# Designing a minibinder along a strand of phosphoenolpyruvate carboxykinase

A phenylalanine, its aromatic ring set between a glutamate and an arginine on the same strand, marks this site on phosphoenolpyruvate carboxykinase from Ketogulonicigenium. The binder is a 63-residue miniprotein. None of these designs has been made or tested, so all structures and binding effects are predictions.

Target sequence, possibly a single domain: MRIAAQLLTGLALAAGLAAPAMAQSQRNTAGVDIGAVCPSGFTSTATAATVPVLAWTDHVPASPGFGFATRANVNVPAGSGDLVLTLTRPTLDGGTTQEQFRQQINGQGVSAFAYTFATPDETVAGTWRLVAEAGGAQIYTAEVTVYTPGANDSLIASCS

Starting binder: PPPADDRRGAAQFTVDEDGELVVTIWRYLPDGEPVRVTPEELDPYRAWVDSLLGPDIRWRLAP

Predicted complex (target, then binder):
């Protein structure tokens, strides 16, 4: 219980002991939290640092330098191999494309992932879908609405 | 110094045998291959990890 209170405050749903932190886990997809990120990583010469989650929301502006993060409780059975994340996202020409990312996760834990829009081809409004699998079994899914921002978008303003 | 373009990142949070929170962090090469973040590379990732765990949560990088 005490380990759950520390490690799993935002992860496991230990009833009554972590009530405020558990609210965000139900926002978008059962068991997966989605947040907007605005990393500082668009310098021409440096690897971007991953920055804090700006807001826990599944609606992220299609703006250069923005992106999303996911946080999910996972249990990857021993011997099933890596957790493989397949991202399906819209392309400028109206189609879709897929990218894959592997995580060497074993057993019970929390898996987190972040993705930022680096190029115009990645800064495309639409429904972005993330599917995490291990050993051929689906572990979690998440959908992110990447939206076309208006002139005075509040999330973009928060990122300055 | 951080390695190449790692605008993607991943992390796993687990609890070790002593009850301490342990974090493994990956950055990604352009071809999608994960590479573990080392202690020398760690500082840029701290703000992200702290935001995932919440304030006042202590943790260490996995060996």
């Amino acid at each position: 219980m005490r380990i759950a209170a520390q490690l799993l405050t935002g992860l496991a749903l230990a009833a009554g002991l972590a009530a405020p932190a558990m609210a965000q886990s139900q926002r978008n997809t059962a068991g997966v939290d989605i947040g907007a990120v605005c990393p500082s990583g668009f310098t021409s010469t440096a690897t971007a640092a991953t920055v804090p989650v700006l807001a826990w929301t599944d609606h992220v502006p299609a703006s250069p330098g923005f992106g999303f993060a996911t946080r999910a409780n996972v249990n990857v059975p021993a011997g099933s191999g890596d957790l493989v994340l397949t991202l399906t996202r819209p392309t400028l020409d109206g189609g879709t494309t897929q990218e894959q990312f592997r995580q060497q996760i074993n057993g019970q834990g929390v898996s987190a992932f972040a993705y930022t829009f680096a190029t115009p081809d990645e800064t495309v409004a639409g429904t972005w879908r993330l599917v995490a699998e291990a050993g051929g079994a689906q572990i979690y899914t998440a959908e992110v609405t990447v939206y076309t921002p208006g002139a005075n978008d509040s999330l973009i303003a928060s990122c300055s | 110094p951080p390695p190449a373009d790692d605008r993607r990142g991943a992390a796993q949070f687990t609890v070790d045998e002593d009850g301490e929170l342990v974090v493994t962090i990956w950055r990604y090469l352009p071809d999608g291959e994960p590479v573990r973040v080392t202690p020398e590379e760690l500082d840029p990732y701290r703000a992200w990890v702290d935001s995932l765990l919440g304030p006042d949560i202590r943790w260490r990088l996995a060996p």

Each candidate alters the best design so far, initially the starting binder. Changed residues always belong to the binder.

## Candidate 1

Q: A11, in the first strand, pairs backbones with target A112, while V15 has no steady contact. What do A11->V and V15->A do?

A: Predicted affinity is far lower, and no reliable pose emerges. Valine may crowd the paired strands, or trimming V15 may loosen the binder's fold.

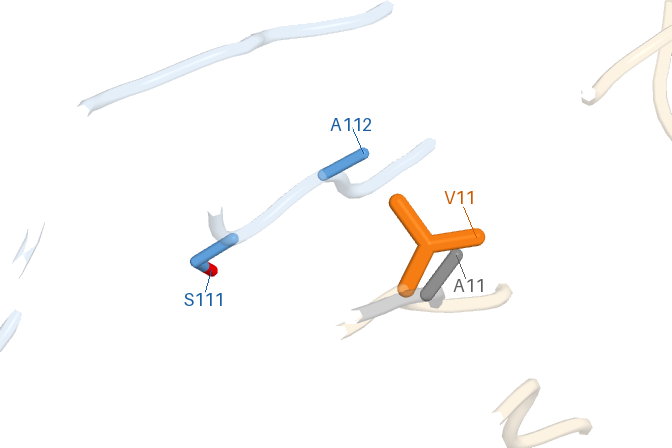
A11->V beside target S111 and A112, with the old side chain gray, the new one orange and target residues blue. These views use one predicted model apiece and draw its polar contacts as dashes; the text goes by what most predictions agree on, which may be fewer bonds.

## Candidate 2

Q: In the helix, S51 lies against target P52 and hydrogen-bonds to the target V53 backbone, while Y45 grazes target T50. Loop residue P2 has no lasting contact. How do P2->N, Y45->F and S51->R fare?

A: The candidate ranks far lower and cannot be placed with confidence. Arginine may be too long for the serine's niche, though its effect is not isolated.

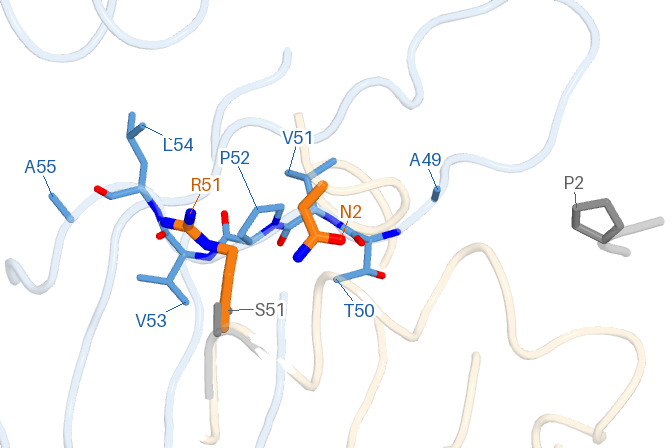
S51->R and P2->N with target residues A49 through A55.

## Candidate 3

Q: First-strand R8 forms salt bridges with target E99 and E122, rests on target F101 and Y115, and hydrogen-bonds to that tyrosine. Q12 touches target I105, and P3 has no steady partner. What follows from P3->K, R8->I and Q12->Y?

A: This is expected to be a much weaker binder, with no dependable pose. Isoleucine cannot supply arginine's charge or side-chain hydrogen bonds, a plausible cause.

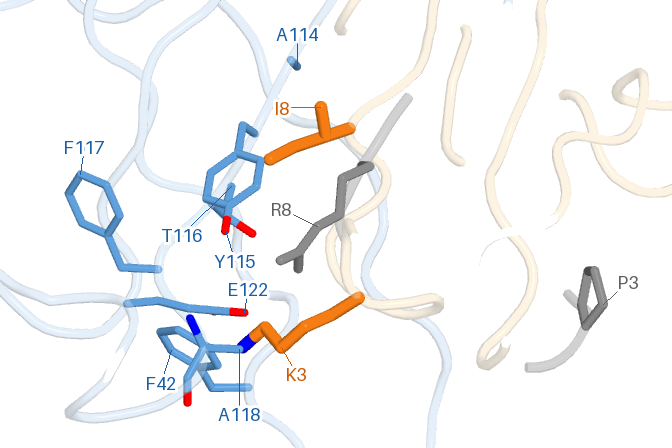
R8->I and P3->K with target F42, Y115, T116 and E122.

## Candidate 4

Q: A11 pairs with target A112, and F13 pairs with and leans on target V110. Second-strand Y28 contacts target F101 and hydrogen-bonds to the target R102 backbone. What about A11->G, F13->Y and Y28->R?

A: The set is computed to be highly unfavorable, leaving the pose uncertain. Glycine may make the strand too flexible, and arginine would bring positive charge near target R102.

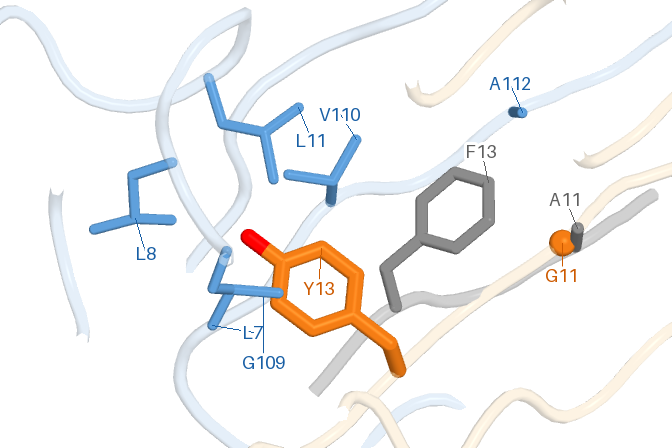
F13->Y and A11->G with target G109, V110 and A112.

## Candidate 5

Q: P3 and D6, in the opening loop, make no steady contacts, while Q12 rests on target I105. What happens with P3->A, D6->L and Q12->H?

A: Predicted affinity is higher, and all three changes carry forward. The pose shifts, and L6 meets target A49. H12 touches target I105 and G109 and hydrogen-bonds to the target V110 backbone, while A3 stays free. Added nonpolar contact and the hydrogen bond probably help, in unknown shares.

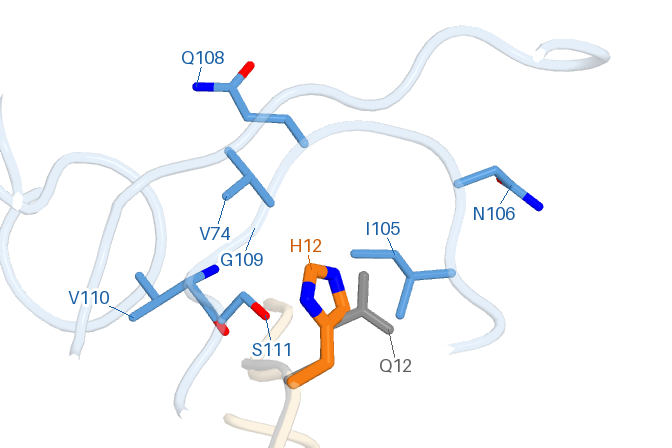
Q12->H with target I105, G109, V110 and S111.

## Candidate 6

Q: G9 pairs backbones with target A114, and F13 pairs with and covers target V110. How do G9->R and F13->I compare?

A: This candidate is expected to be a much stronger binder and becomes the best design so far. In a shifted pose, both backbone pairings survive, R9 lies across target T50 and A114, and I13 still contacts target V110. Y28 trades its packing on target R102 for a hydrogen bond to target Q103. Arginine's long chain may cover surface that glycine left bare, and branched isoleucine suits a strand, but neither change is tried alone.

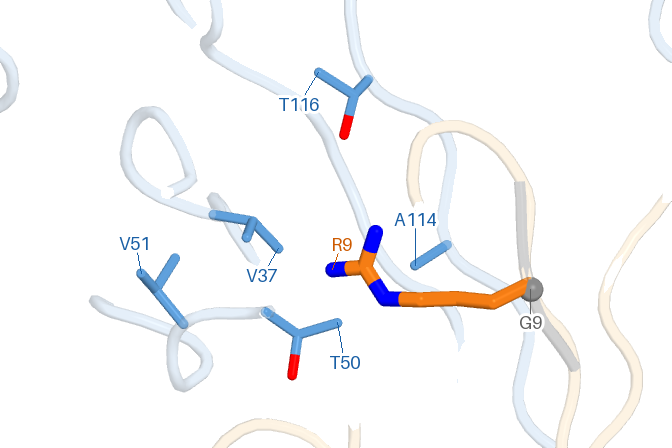
G9->R with target T50, V51, A114 and T116.

## Candidate 7

Q: R8 now contacts target F101 and Y115, hydrogen-bonds to target Y115 and the T116 backbone, and forms a salt bridge with target E122. Loop residue I57 has no steady partner. What comes of R8->N and I57->E?

A: The pair ranks far lower, without a trustworthy pose. Like isoleucine earlier, asparagine lacks the reach and charge that position 8 seems to need.

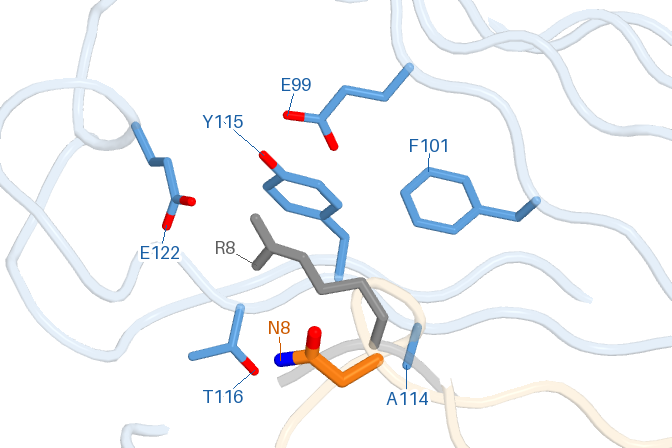
R8->N with target E99, F101, Y115 and E122.

## Candidate 8

Q: I13 pairs with and rests on target V110. In the helix, the P44 backbone hydrogen-bonds to target T50, which R46 only brushes. What do I13->Q, P44->H and R46->L bring?

A: Predicted affinity is much lower, and the binder finds no convincing position. Polar glutamine may suit the valine poorly, though the helix changes could also be responsible.

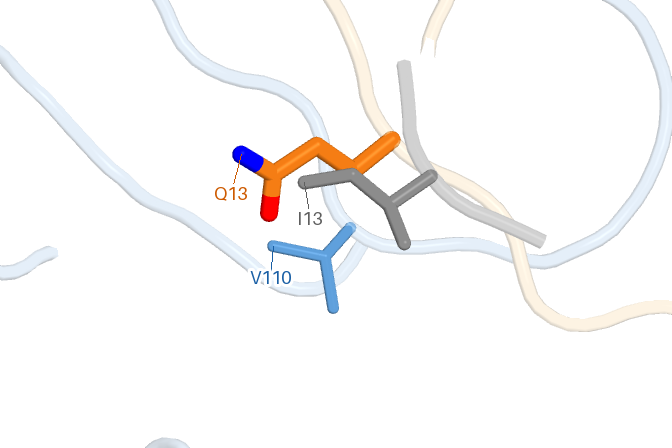
I13->Q beside target V110.

## Candidate 9

Q: R9 lies on target T50 and A114, Y28 engages target F101, R102 and Q103, and helix residue L53 skims target G16 and L17. How do R9->H, Y28->R and L53->D fare?

A: They are computed to be strongly unfavorable, with no clear pose. Losing the tyrosine ring, shortening residue 9 or putting a charge in place of leucine could each contribute.

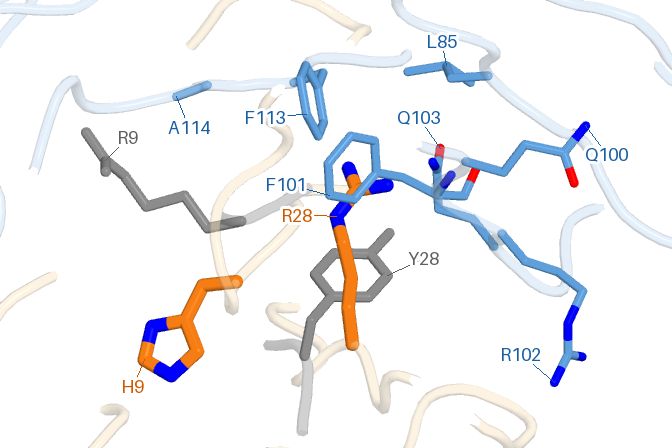
Y28->R and R9->H with target F101, R102, Q103 and A114.

## Candidate 10

Q: In the third strand, P34 sits against target R102, while R36 has no lasting contact. What is the effect of P34->W and R36->Q?

A: The candidate ranks lower. W34 reaches both target R102 and Q104, and Q36 stays free. R7 and Y28 gain some packing, but hydrogen bonds from H12 to target S111 and from Y28 to target Q103 disappear. These losses may outweigh the larger ring's contact.

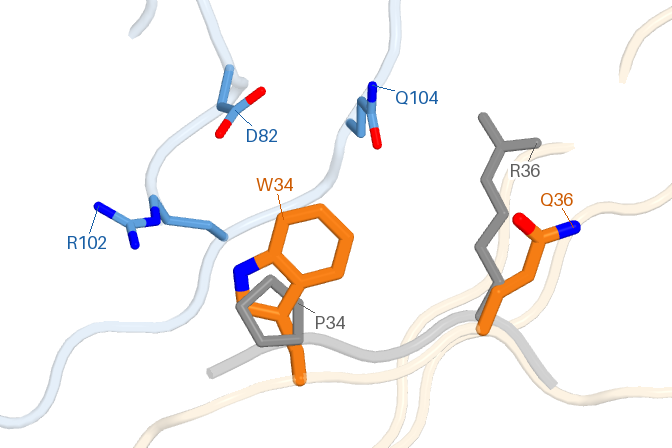
P34->W and R36->Q with target D82, R102 and Q104.

## Candidate 11

Q: A11 pairs with target A112, Y28 engages target F101 through Q103, and S51 meets target P52 and V53. What about A11->D, Y28->T and S51->T?

A: A far weaker binder is expected, and its placement is unresolved. Aspartate may bury a charge between the partners, and threonine probably cannot span the tyrosine's contacts.

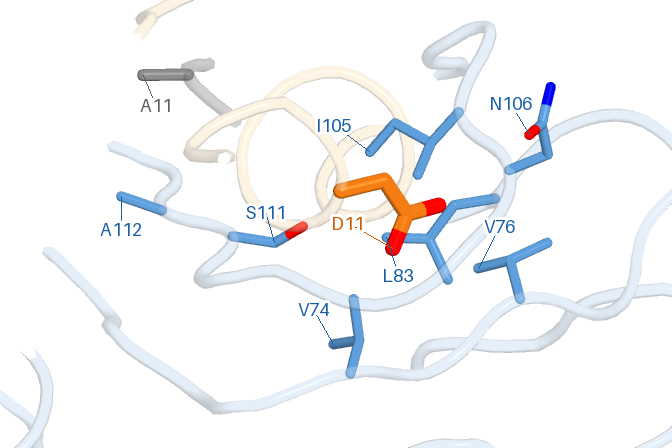
A11->D with target I105, S111 and A112.

## Candidate 12

Q: Loop residue R7 lies against target F42 and A118 and pairs backbones with target T116. L53 lightly touches target G16 and L17. What follows from R7->G and L53->Y?

A: Predicted affinity is far lower, and no pose is well supported. Glycine removes the side chain that covered the target ring and may loosen the loop, though the bulkier tyrosine could matter too.

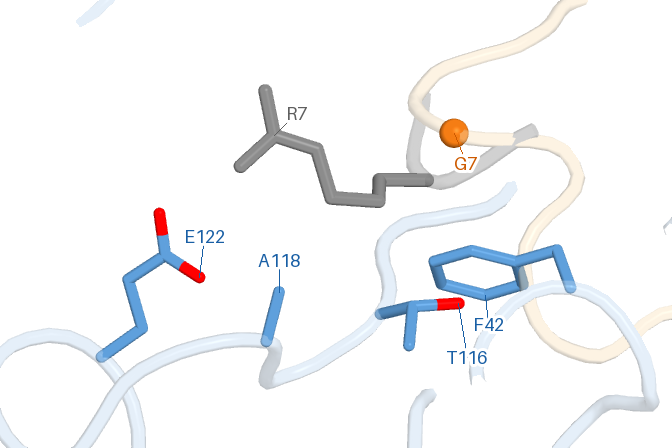
R7->G with target F42, T116, A118 and E122.

## Candidate 13

Q: H12 touches target I105 and G109 and hydrogen-bonds to target S111, while I57 has no steady contact. How do H12->K and I57->S compare?

A: This candidate ranks much lower. It adopts a different pose, with K12 against target L54 and hydrogen-bonded to the target S158 backbone, and S57 still free. The compact histidine ring may help hold the earlier arrangement.

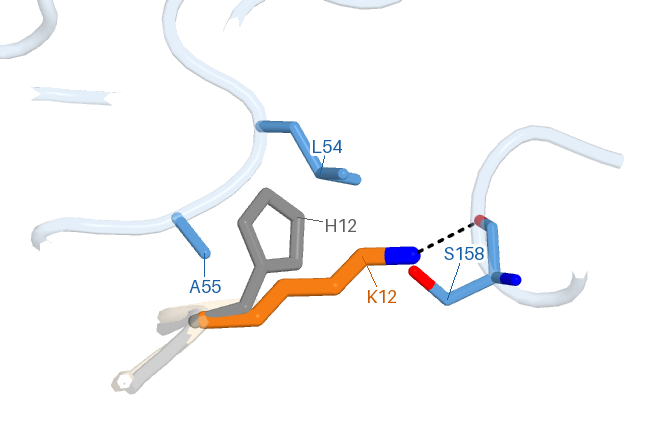
H12->K with target L54, A55 and S158.

## Candidate 14

Q: Y28 rests on target F101 and hydrogen-bonds to target R102 and Q103. Helix residue L52 contacts target R71 and A112, and its backbone hydrogen-bonds to that arginine. What do Y28->F and L52->I do?

A: These conservative changes are computed to be very unfavorable, yielding no reliable pose. Phenylalanine lacks the hydrogen-bonding hydroxyl, and isoleucine's branching near the backbone may fit the helix poorly.

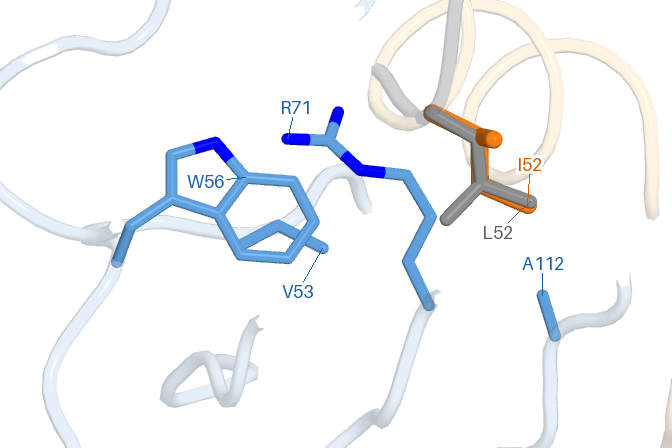
L52->I with target V53, W56, R71 and A112.

## Candidate 15

Q: R7 contacts target F42, A118 and the T116 backbone, while second-strand L21 has no steady partner. What happens with R7->E and L21->F?

A: Predicted affinity is lower. In a different pose, F21 meets target A49, and E7 keeps only a backbone hydrogen bond to target T116. As with glycine, losing arginine's packing may be costly.

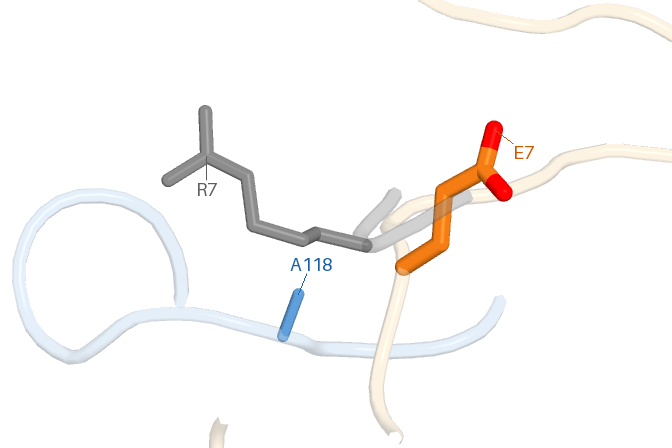
R7->E beside target A118.

## Candidate 16

Q: A11 pairs with target A112, R36 has no lasting contact, and Y45 grazes target T50. How do A11->E, R36->K and Y45->F fare?

A: The result ranks far lower, with an uncertain pose. Valine, glycine, aspartate and now glutamate at position 11 all accompany large losses. Alanine may balance small size with backbone stiffness, although other changes were always present.

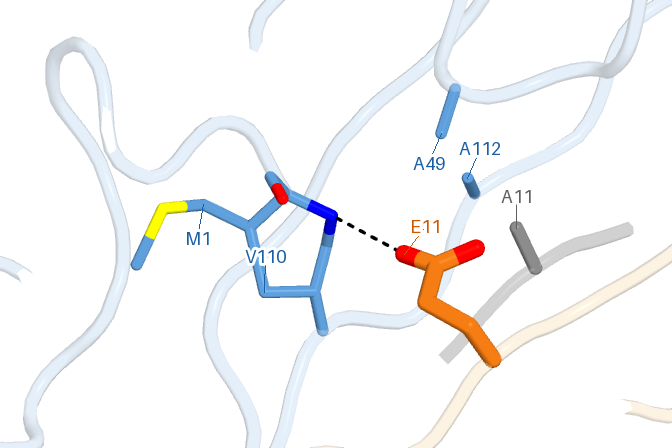
A11->E with target M1, A49, V110 and A112.

## Candidate 17

Q: R9 lies on target T50 and pairs with and covers target A114. Third-strand E33 forms a salt bridge with target R102, and I57 has no steady contact. What comes of R9->K, E33->D and I57->A?

A: This is expected to be a weaker binder. The pose shifts, K9 only brushes target A114, and neither D33 nor A57 holds a contact. Y28 also loses its hydrogen bond to target Q103. Keeping the charges seems insufficient when shape and reach change.

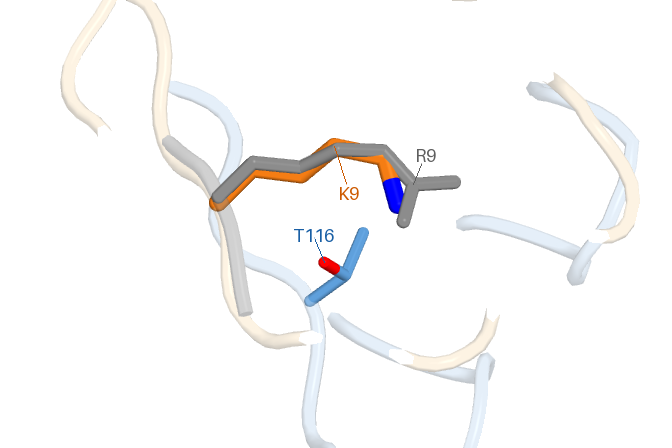
R9->K beside target T116.

## What the target wants

Candidate 6 is the best overall, carrying P3->A, D6->L, G9->R, Q12->H and F13->I. It ranks far higher than the start, and its interface is predicted with confidence.

Final binder: PPAADLRRRAAHITVDEDGELVVTIWRYLPDGEPVRVTPEELDPYRAWVDSLLGPDIRWRLAP

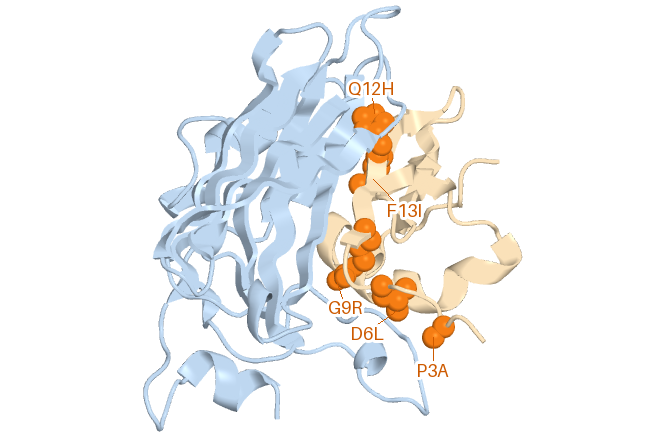
The final complex, with the target pale blue, the binder pale orange and side chains that differ from the start as orange spheres.

The predictions favor a binder strand whose backbone at positions 7, 9, 11 and 13 pairs with target T116, A114, A112 and V110. Along this stretch they favor nonpolar L6 near target A49, long arginines at 7, 8 and 9, small A11, hydrogen-bonding H12 and nonpolar I13. R8 offers both a positive charge for target E122 and packing against target F101 and Y115.

Beside the strand, the preferred design keeps Y28 with its ring and hydroxyl, E33 long enough to reach target R102, and compact P34. Its helix contributes P44 and aromatic W48 at target T50, small polar S51 at target P52 and V53, and L52 at target R71.

The predictions disfavor replacing the three arginines, putting bulk, charge or glycine at 11, and assuming that similar side chains are interchangeable. Because every candidate combines changes, each preference for a single position remains an inference.